# Substitutions in a nanobody against a gammaproteobacterial exported protein

The target was a periplasmic or exported protein from Gammaproteobacteria.

Target sequence: MKRVYWVLAFLFFSFQGIAASIQTVSKLQFGKQWAFNREEVMLDCRSDGALFVINPSTLMQYPLNDRATQLMVSNKVIATSLNKILLDDPEHSNQKMSIEPFQKAALALCDNTRDKK

Starting nanobody (VHH), numbered sequentially along the chain: EVQLVESGGGLVQPGRSLTLSCAASGFTISNTRMTWYRQAPGKQRELVAFIVRGLIAYADSVKGRFTISRDNAKNSIYLQMNSLRPEDTALYYCAADIPPGGNPANARDYWGQGTQVTVSS

Predicted starting complex, target first:
């Protein structure tokens, strides 16, 4: 008698054709850890290990790690500062929300893509 | 040598359609993220659409009007542009993220030269 709950809870917004290197994530999935000024973002792990978060409305990308920041500041990719999409931490004034959960999730995408050569 | 060659631009009236093509050589596009960018005069370059494996994404400004597609046999991507508006006037670029099989220290997006789309009465 449990299948009704799970079917309804599971069916939606899961997969817009998840590619191994890019995944859509949402505020609902991360709850209080959610760090972005949008309800959904895409996480991206490039093949060189650069991590990005992408605004799904504009497709602008924002660096999540040092490698991605290096690509941005050297003009090797089109990206802009991560702080433009980050929320302020409501529990610590003058700080942005932590991005560590999103770095971990994004990095896991590269582990999957390395196996699919 | 990696090359990306865009074609299919032109002058069209508002409400009409164009198909842009991007032919890739020097790498295989099947597992590569391929992106369409555009740059209007005096504006920053913006992302229009990308395709990577089975994932397709569009900027909201073009969603419902533009369609990106890929033909692995021709090693090419396309941008079908319908219901064109004057604000779609731009130089359209194809880009690729090409690090597989290459030197990681040289990782970067590669760009074509672009194809001009002008939407004007």
């Amino acid at each position: 008698m449990k299948r009704v709950y799970w079917v309804l809870a599971f069916l939606f917004f899961s997969f817009q054709g998840i590619a191994a290197s890019i995944q859509t994530v949402s505020k609902l999935q991360f709850g209080k850890q959610w760090a972005f000024n949008r309800e959904e973002v895409m996480l991206d792990c490039r093949s060189d290990g650069a991590l990005f978060v992408i605004n799904p409305s504009t497709l602008m990308q924002y660096p999540l790690n040092d490698r991605a920041t290096q690509l941005m500041v050297s003009n090797k990719v089109i990206a802009t500062s991560l702080n433009k999409i980050l929320l302020d931490d409501p529990e610590h004034s003058n700080q942005k929300m932590s991005i560590e959960p999103f770095q971990k999730a994004a990095l896991a995408l590269c582990d999957n893509t390395r196996d699919k050569k | 040598e990696v090359q990306l060659v865009e074609s299919g631009g032109g002058l069209v009236q508002p409400g009409r359609s164009l198909t842009l093509s991007c032919a890739a050589s020097g790498f295989t596009i099947s597992n590569t993220r391929m992106t369409w960018y555009r740059q209007a005069p005096g504006k920053q370059r913006e992302l229009v659409a990308f395709i990577v494996r089975g994932l397709i994404a569009y900027a909201d400004s073009v969603k419902g009007r533009f369609t990106i597609s890929r033909d692995n046999a021709k090693n090419s991507i396309y941008l079908q542009m319908n219901s064109l508006r004057p604000e779609d006037t731009a130089l359209y670029y194809c880009a690729a993220d090409i690090p597989p099989g290459g030197n990681p220290a040289n990782a970067r997006d590669y760009w074509g030269q672009g194809t001009q789309v002008t939407v004007s009465s």

Every structure and binding outcome described here was predicted by computer, and none was measured.

## L55T

The first candidate replaced the binder's Leu55, a CDR2 residue resting against target Ile22, with threonine. Predicted affinity was essentially unchanged, and the starting design remained the incumbent. Thr55 only grazed Ile22, which suggested that close packing here contributed little.

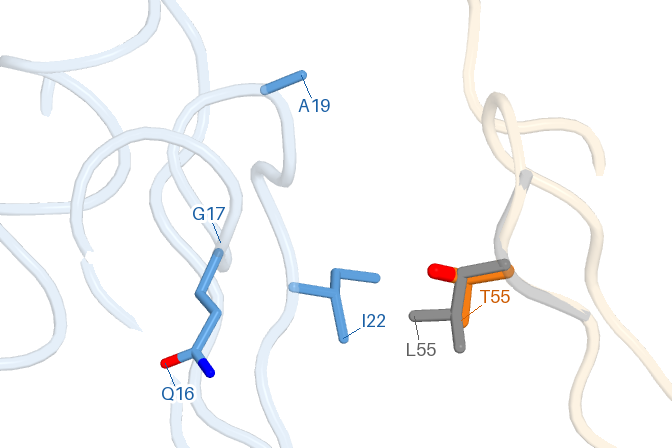
L55T, with the old side chain in gray, the new one in orange, and target Gln16, Gly17, Ala19 and Ile22 in blue. Here and below, any dashes link polar atoms that lie close in one sampled model; a bond that most other predictions lack is treated as absent in the text.

## F50H

Histidine replaced Phe50 of CDR2, whose ring lay against target Ile22, Ile54 and Leu59. Predicted affinity decreased sharply. The candidate could not be placed on the target with confidence, so its contacts were unknown. A smaller, polar ring was probably a poor partner for these aliphatic side chains.

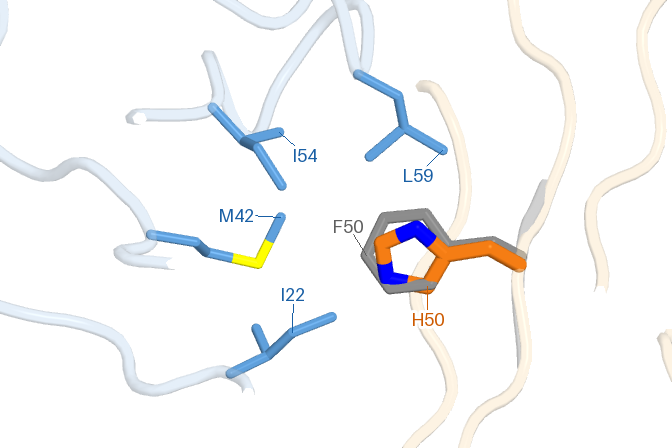
F50H beside target Ile22, Met42, Ile54 and Leu59.

## A57G

Ala57 of CDR2, in light contact with target Met42 and Leu59, became glycine. The candidate had lower predicted affinity than the incumbent. Gly57 kept only a faint contact with Leu59. Removing the methyl group may have left hydrophobic surface uncovered or made the backbone more flexible.

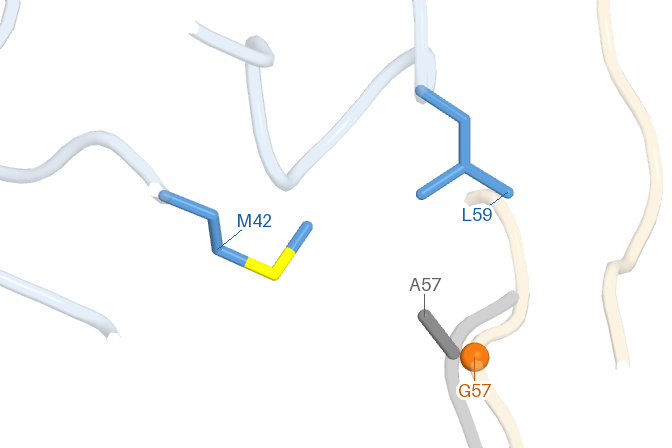
A57G near target Met42 and Leu59.

## R53L

Leucine was substituted for Arg53, a CDR2 residue that brushed target Ala19. Predicted affinity stayed about level, and the incumbent was kept. Leu53 skimmed target Ile18, while binder Leu55 settled against target Ala19. The positive charge at this peripheral position appeared dispensable.

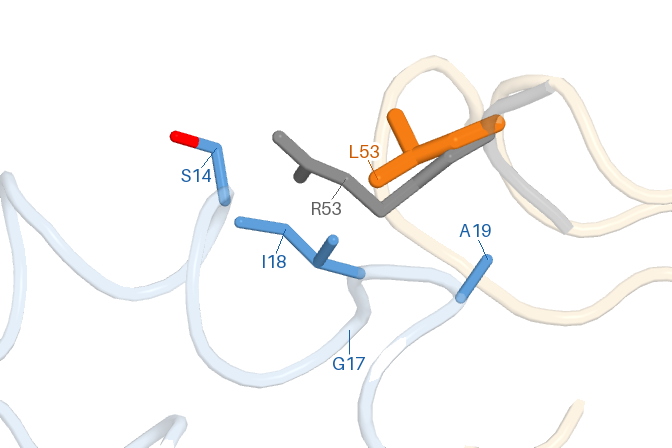
R53L near target Ser14, Gly17, Ile18 and Ala19, with the old binder laid onto the new pose.

## A107H

In CDR3, Ala107 sat against target Asp48 and was changed to histidine. This made little difference to predicted affinity, so alanine stayed. His107 kept that contact, hydrogen-bonded to Asp48 and reached target Arg46. The cost of taking polar groups out of water may have offset the added interactions.

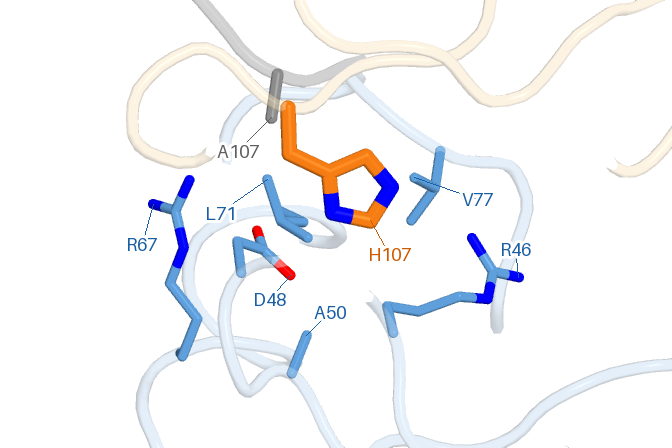
A107H near target Arg46, Asp48 and their neighbors, with the old binder laid onto the new pose.

## R33L

Arg33 of CDR1 formed a salt bridge with target Asp44 while lying near the like charge of target Arg46. With leucine in its place, predicted affinity was much lower. No reliable binding arrangement emerged. The salt bridge probably mattered more than any repulsion that a neutral side chain relieved.

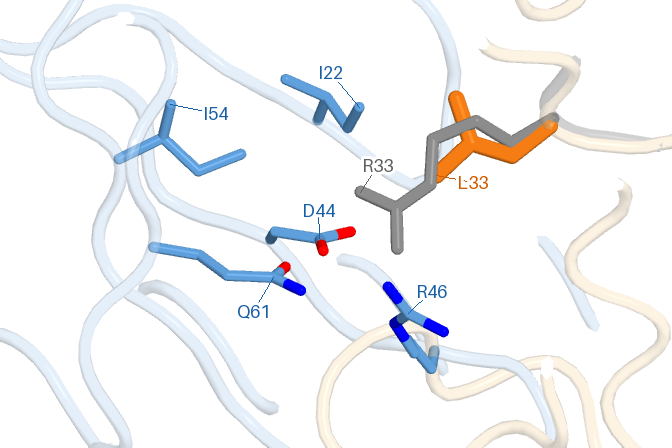
R33L near target Asp44, Arg46 and their neighbors, with the variant laid onto the earlier design's pose.

## D109P

Proline replaced Asp109 of CDR3, which made a salt bridge with target Arg46, a backbone-to-backbone hydrogen bond with target Lys76 and contact with target Val77. Predicted affinity decreased. The binder shifted, Pro109 only grazed target Asn75 and Lys76, and framework Arg45 lost contact with target Ile78. Proline restricts the backbone and lacks an amide hydrogen, so it probably disturbed the pairing between the chains.

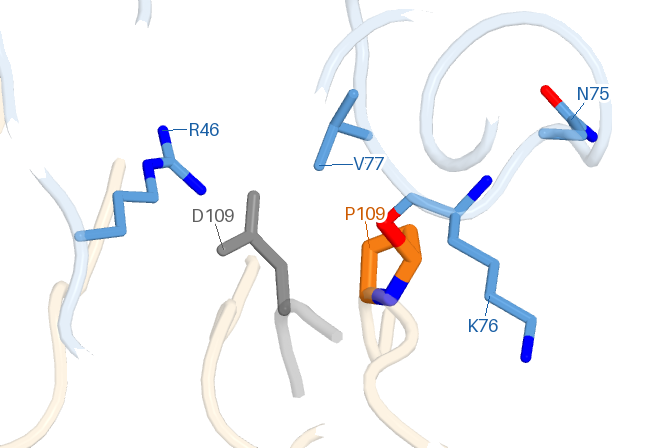
D109P beside target Arg46, Asn75, Lys76 and Val77.

## V52L

Val52 of CDR2, which lightly touched target Ala19, Ser21 and Ile22, was lengthened to leucine. Predicted affinity increased, and this candidate became the incumbent. Leu52 made only slight contact with Ser21 and Ile22, so the contacts did not explain the gain.

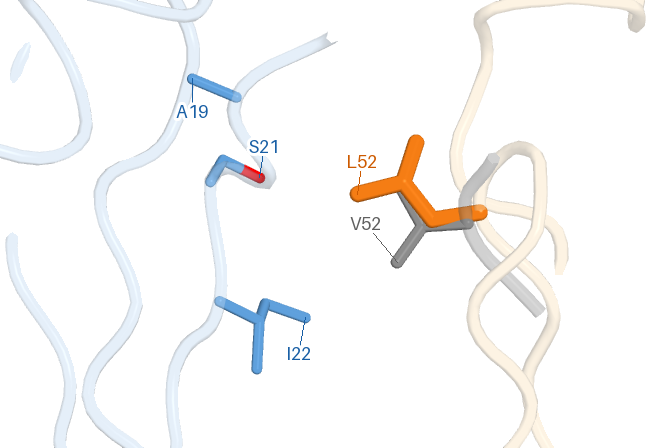
V52L near target Ala19, Ser21 and Ile22.

## F50W

In the new incumbent, Phe50 nestled against target Ile22, Met42 and Leu59. Substituting tryptophan gave lower predicted affinity. Trp50 still met Ile22 and Met42 but no longer Leu59, and binder Arg53 lost a contact with target Ile18. The larger ring seemed to fit this patch less well, though it cost less than histidine had.

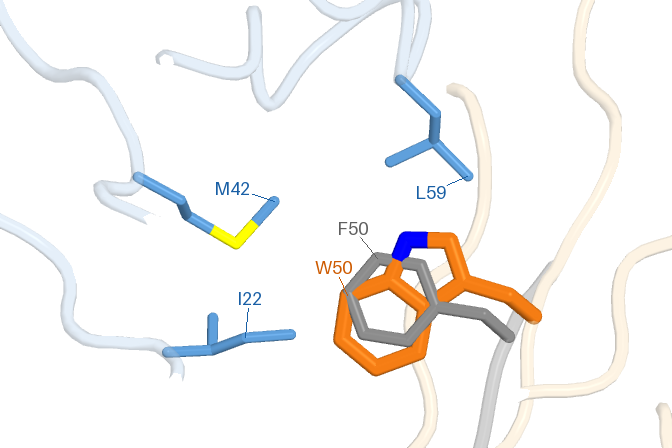
F50W beside target Ile22, Met42 and Leu59.

## D97F

Phenylalanine replaced Asp97 of CDR3, which in the incumbent formed a salt bridge with target Arg46. Predicted affinity was higher, and D97F was carried forward with V52L.

The ring lay against target Arg46, Asp48, Leu71 and Val77. Binder Arg33 gained contact with target Arg46, and binder Pro104 with target Asp48, while binder Asp109 lost its own salt bridge to Arg46. Covering the nonpolar leucine and valine, along with part of the arginine, probably outweighed the lost charge pairing.

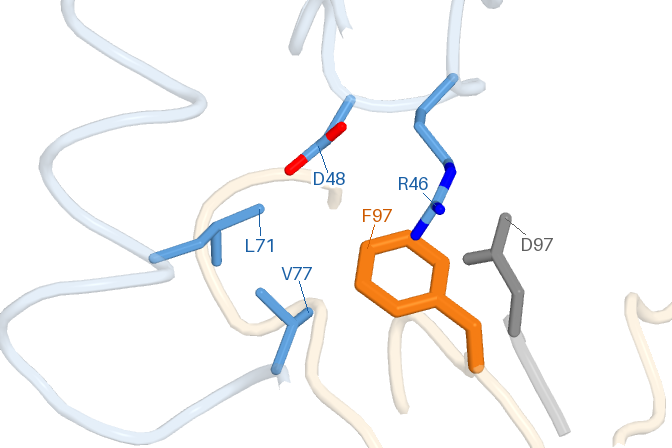
D97F among target Arg46, Asp48, Leu71 and Val77.

## L55T with Leu52 and Phe97

Binder Leu55, still resting on target Ile22, was again changed to threonine. Predicted affinity hardly moved, and leucine was retained. This time Thr55 preserved the contact, consistent with a position that tolerated either side chain.

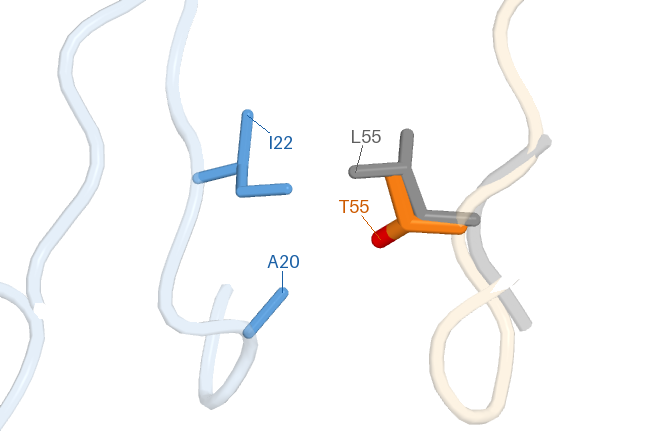
L55T near target Ala20 and Ile22.

## D109E

Binder Asp109, which paired with the backbone of target Lys76 and touched target Val77, was extended to glutamate. The result was a decrease in predicted affinity. Glu109 kept these interactions and added a hydrogen bond to the backbone of target Ile78, so the contacts offered no clear explanation. Ordering a longer, more flexible side chain may have carried a cost.

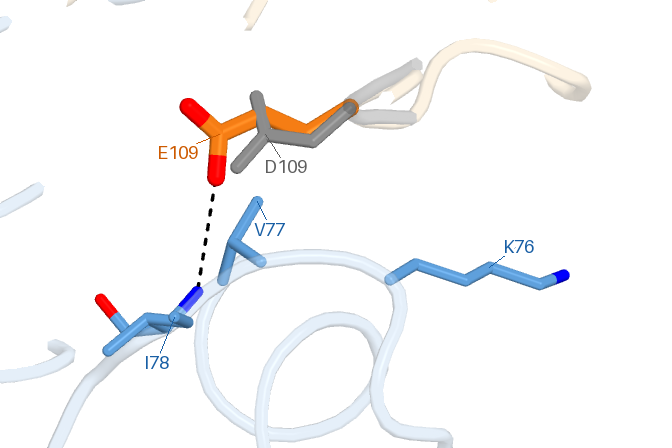
D109E beside target Lys76, Val77 and Ile78.

## F97Y

Tyrosine added a hydroxyl group to binder Phe97, which lay among target Arg46, Asp48, Leu71 and Val77. Predicted affinity was similar to that of the incumbent, which was kept. Tyr97 hydrogen-bonded to Asp48 and stayed against the other residues, suggesting that the shared ring supplied most of the benefit.

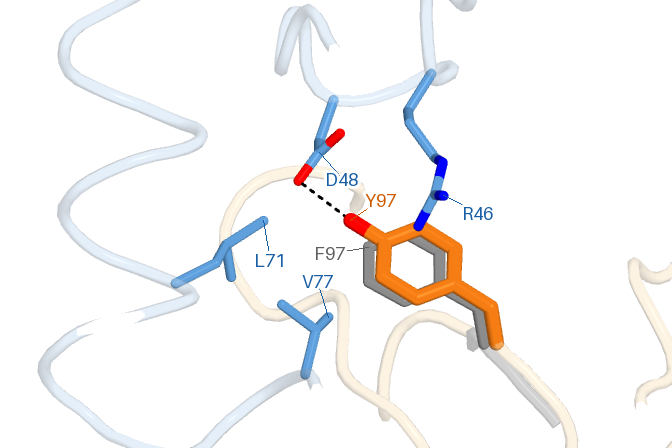
F97Y among target Arg46, Asp48, Leu71 and Val77.

## F97S

The next candidate exchanged the same ring, seated against target Arg46, Asp48, Leu71 and Val77, for serine. A large decrease in predicted affinity followed. Ser97 offered only a hydrogen bond to Arg46. Binder Asp109 regained its salt bridge, but binder Arg33 and Pro104 lost the packing acquired with D97F. Serine probably fared badly because it had neither an aromatic surface nor aspartate's charge.

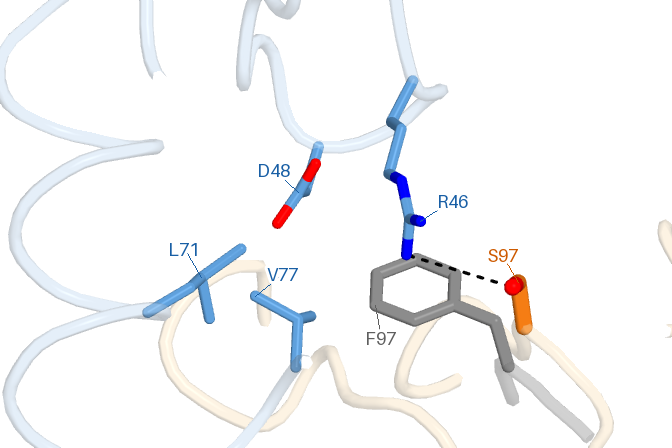
F97S among target Arg46, Asp48, Leu71 and Val77.

## R33D

Aspartate reversed the charge of binder Arg33, which paired with target Asp44 and now also leaned on target Arg46. Predicted affinity was far lower. The binder moved, leaving Asp33 in marginal contact with Arg46, and its Phe50, Ala57 and Trp111 parted from target Ile22, Leu59 and Ile78, respectively. Together with R33L, this suggested that the salt bridge to Asp44 helped position the whole binder.

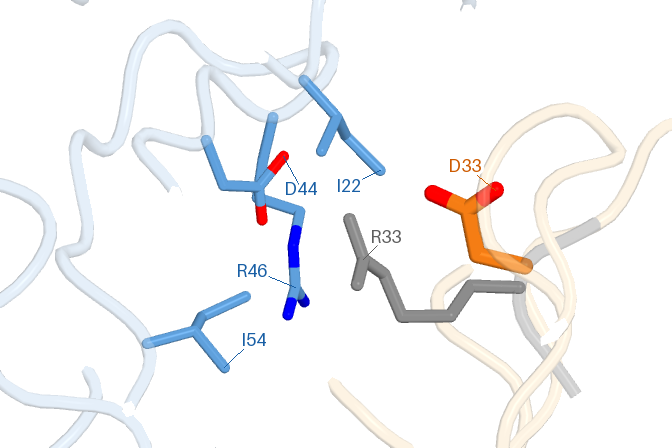
R33D near target Ile22, Asp44, Arg46 and Ile54.

## P99I

Pro99 of CDR3, which just reached target Ser47, became isoleucine. The candidate showed higher predicted affinity and took over as the incumbent. Ile99 fitted against target Ser47 and Asp48, and binder Ala105 gained a backbone hydrogen bond to target Lys76. Fuller packing, a loop freed from proline's constraint, or both could have accounted for the gain.

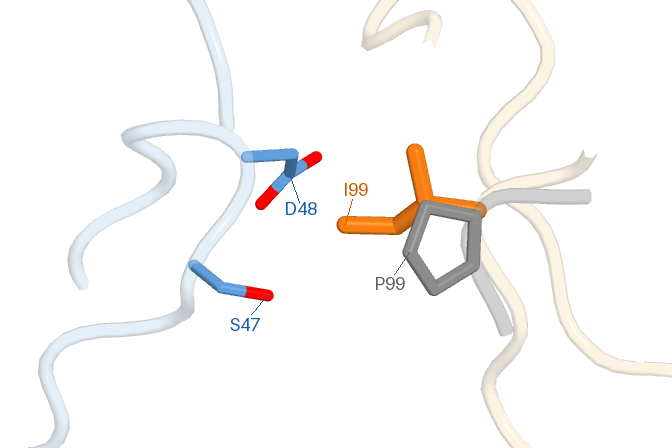
P99I beside target Ser47 and Asp48.

## P104Y

Tyrosine replaced Pro104 of CDR3, which touched target Asp48 and made a backbone hydrogen bond to target Arg67. Predicted affinity held steady, so proline stayed. Tyr104 preserved those interactions and hydrogen-bonded to the backbone of target Ser47, but binder Ala107 lost contact with Asp48. The gain and loss may have cancelled.

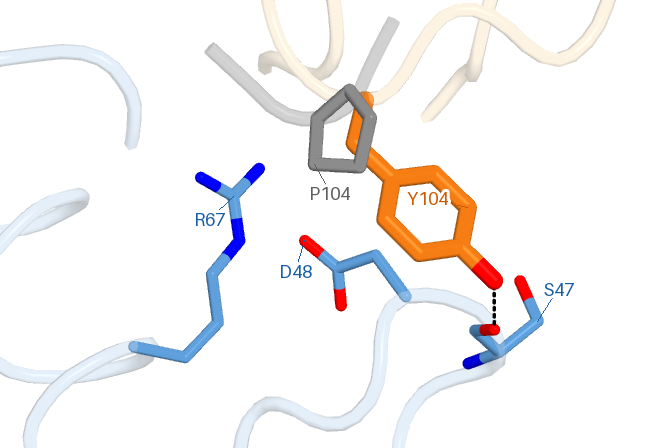
P104Y near target Ser47, Asp48 and Arg67.

## F97Y with Ile99

Binder Phe97, still against target Arg46, Asp48, Leu71 and Val77, was again changed to tyrosine. There was no appreciable change in predicted affinity, and the incumbent stood. Tyr97 kept all of this packing and hydrogen-bonded to Asp48, while binder Ala107 drew away from that residue. Again the hydroxyl seemed to bring no net benefit.

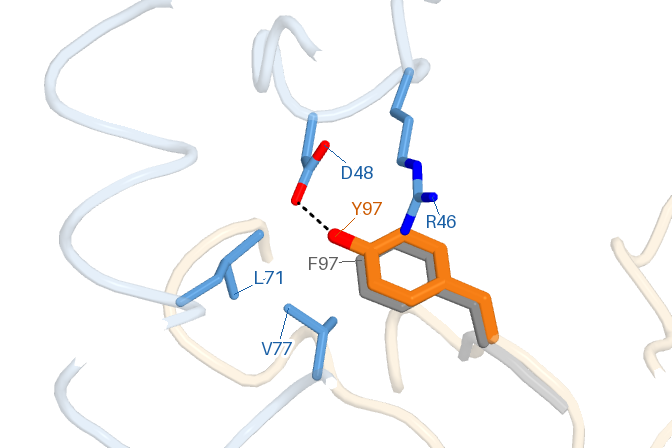
F97Y beside target Arg46, Asp48, Leu71 and Val77.

## Y58F

Tyr58 of CDR2, in glancing contact with target Pro56 and Leu59, was changed to phenylalanine. Predicted affinity remained much the same, and tyrosine was kept. Phe58 made the same slight contacts, implying that the hydroxyl did little at the interface.

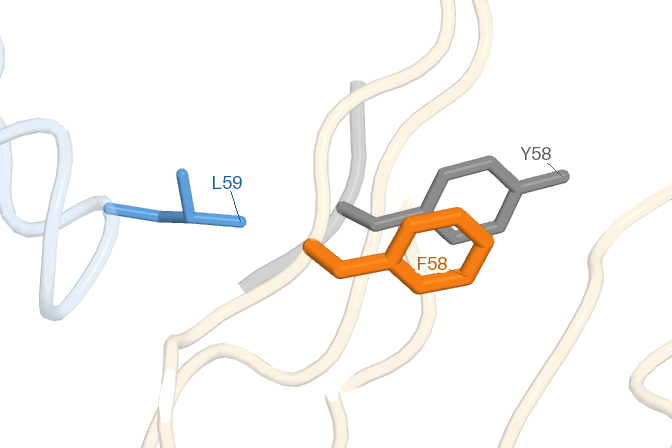
Y58F near target Leu59.

## V52L, D97F and P99I together

The best design overall carried V52L, D97F and P99I. Its interface was modelled with confidence, and its predicted affinity was much higher than that of the starting nanobody.

Final sequence: EVQLVESGGGLVQPGRSLTLSCAASGFTISNTRMTWYRQAPGKQRELVAFILRGLIAYADSVKGRFTISRDNAKNSIYLQMNSLRPEDTALYYCAAFIIPGGNPANARDYWGQGTQVTVSS

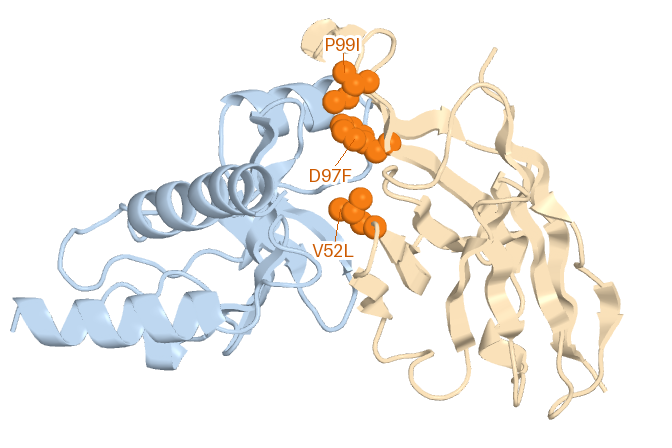
The final complex, with the target in pale blue, the binder in pale orange and the side chains that differ from the start as orange spheres.

## What the predictions favored

The interface appeared to depend most on binder positions 33, 50 and 97. The predictions favored arginine at 33, paired with target Asp44, and phenylalanine at 50, against the hydrophobic patch around target Ile22 and Leu59. At 97 they favored an aromatic ring, either phenylalanine or tyrosine, spanning target Arg46, Leu71 and Val77, even at the expense of salt bridges.

Around these positions, the preferred binder residues were leucine at 52, alanine at 57, isoleucine at 99 against target Ser47 and Asp48, and aspartate at 109, its backbone paired with target Lys76. Framework Tyr37, Arg45 and Trp111 surrounded target Ile78, and framework Asp60 hydrogen-bonded to target Ser57, although no candidate tested their importance. Binder positions 53, 55, 58, 104 and 107 tolerated the substitutions tried, and extra hydrogen bonds alone did not increase predicted affinity.

The predictions argued most strongly against removing or reversing the binder's charge at 33, placing a polar ring at 50, or putting a small neutral residue at 97. They also disfavored a bulkier ring at 50, glycine at 57, and proline or glutamate at 109.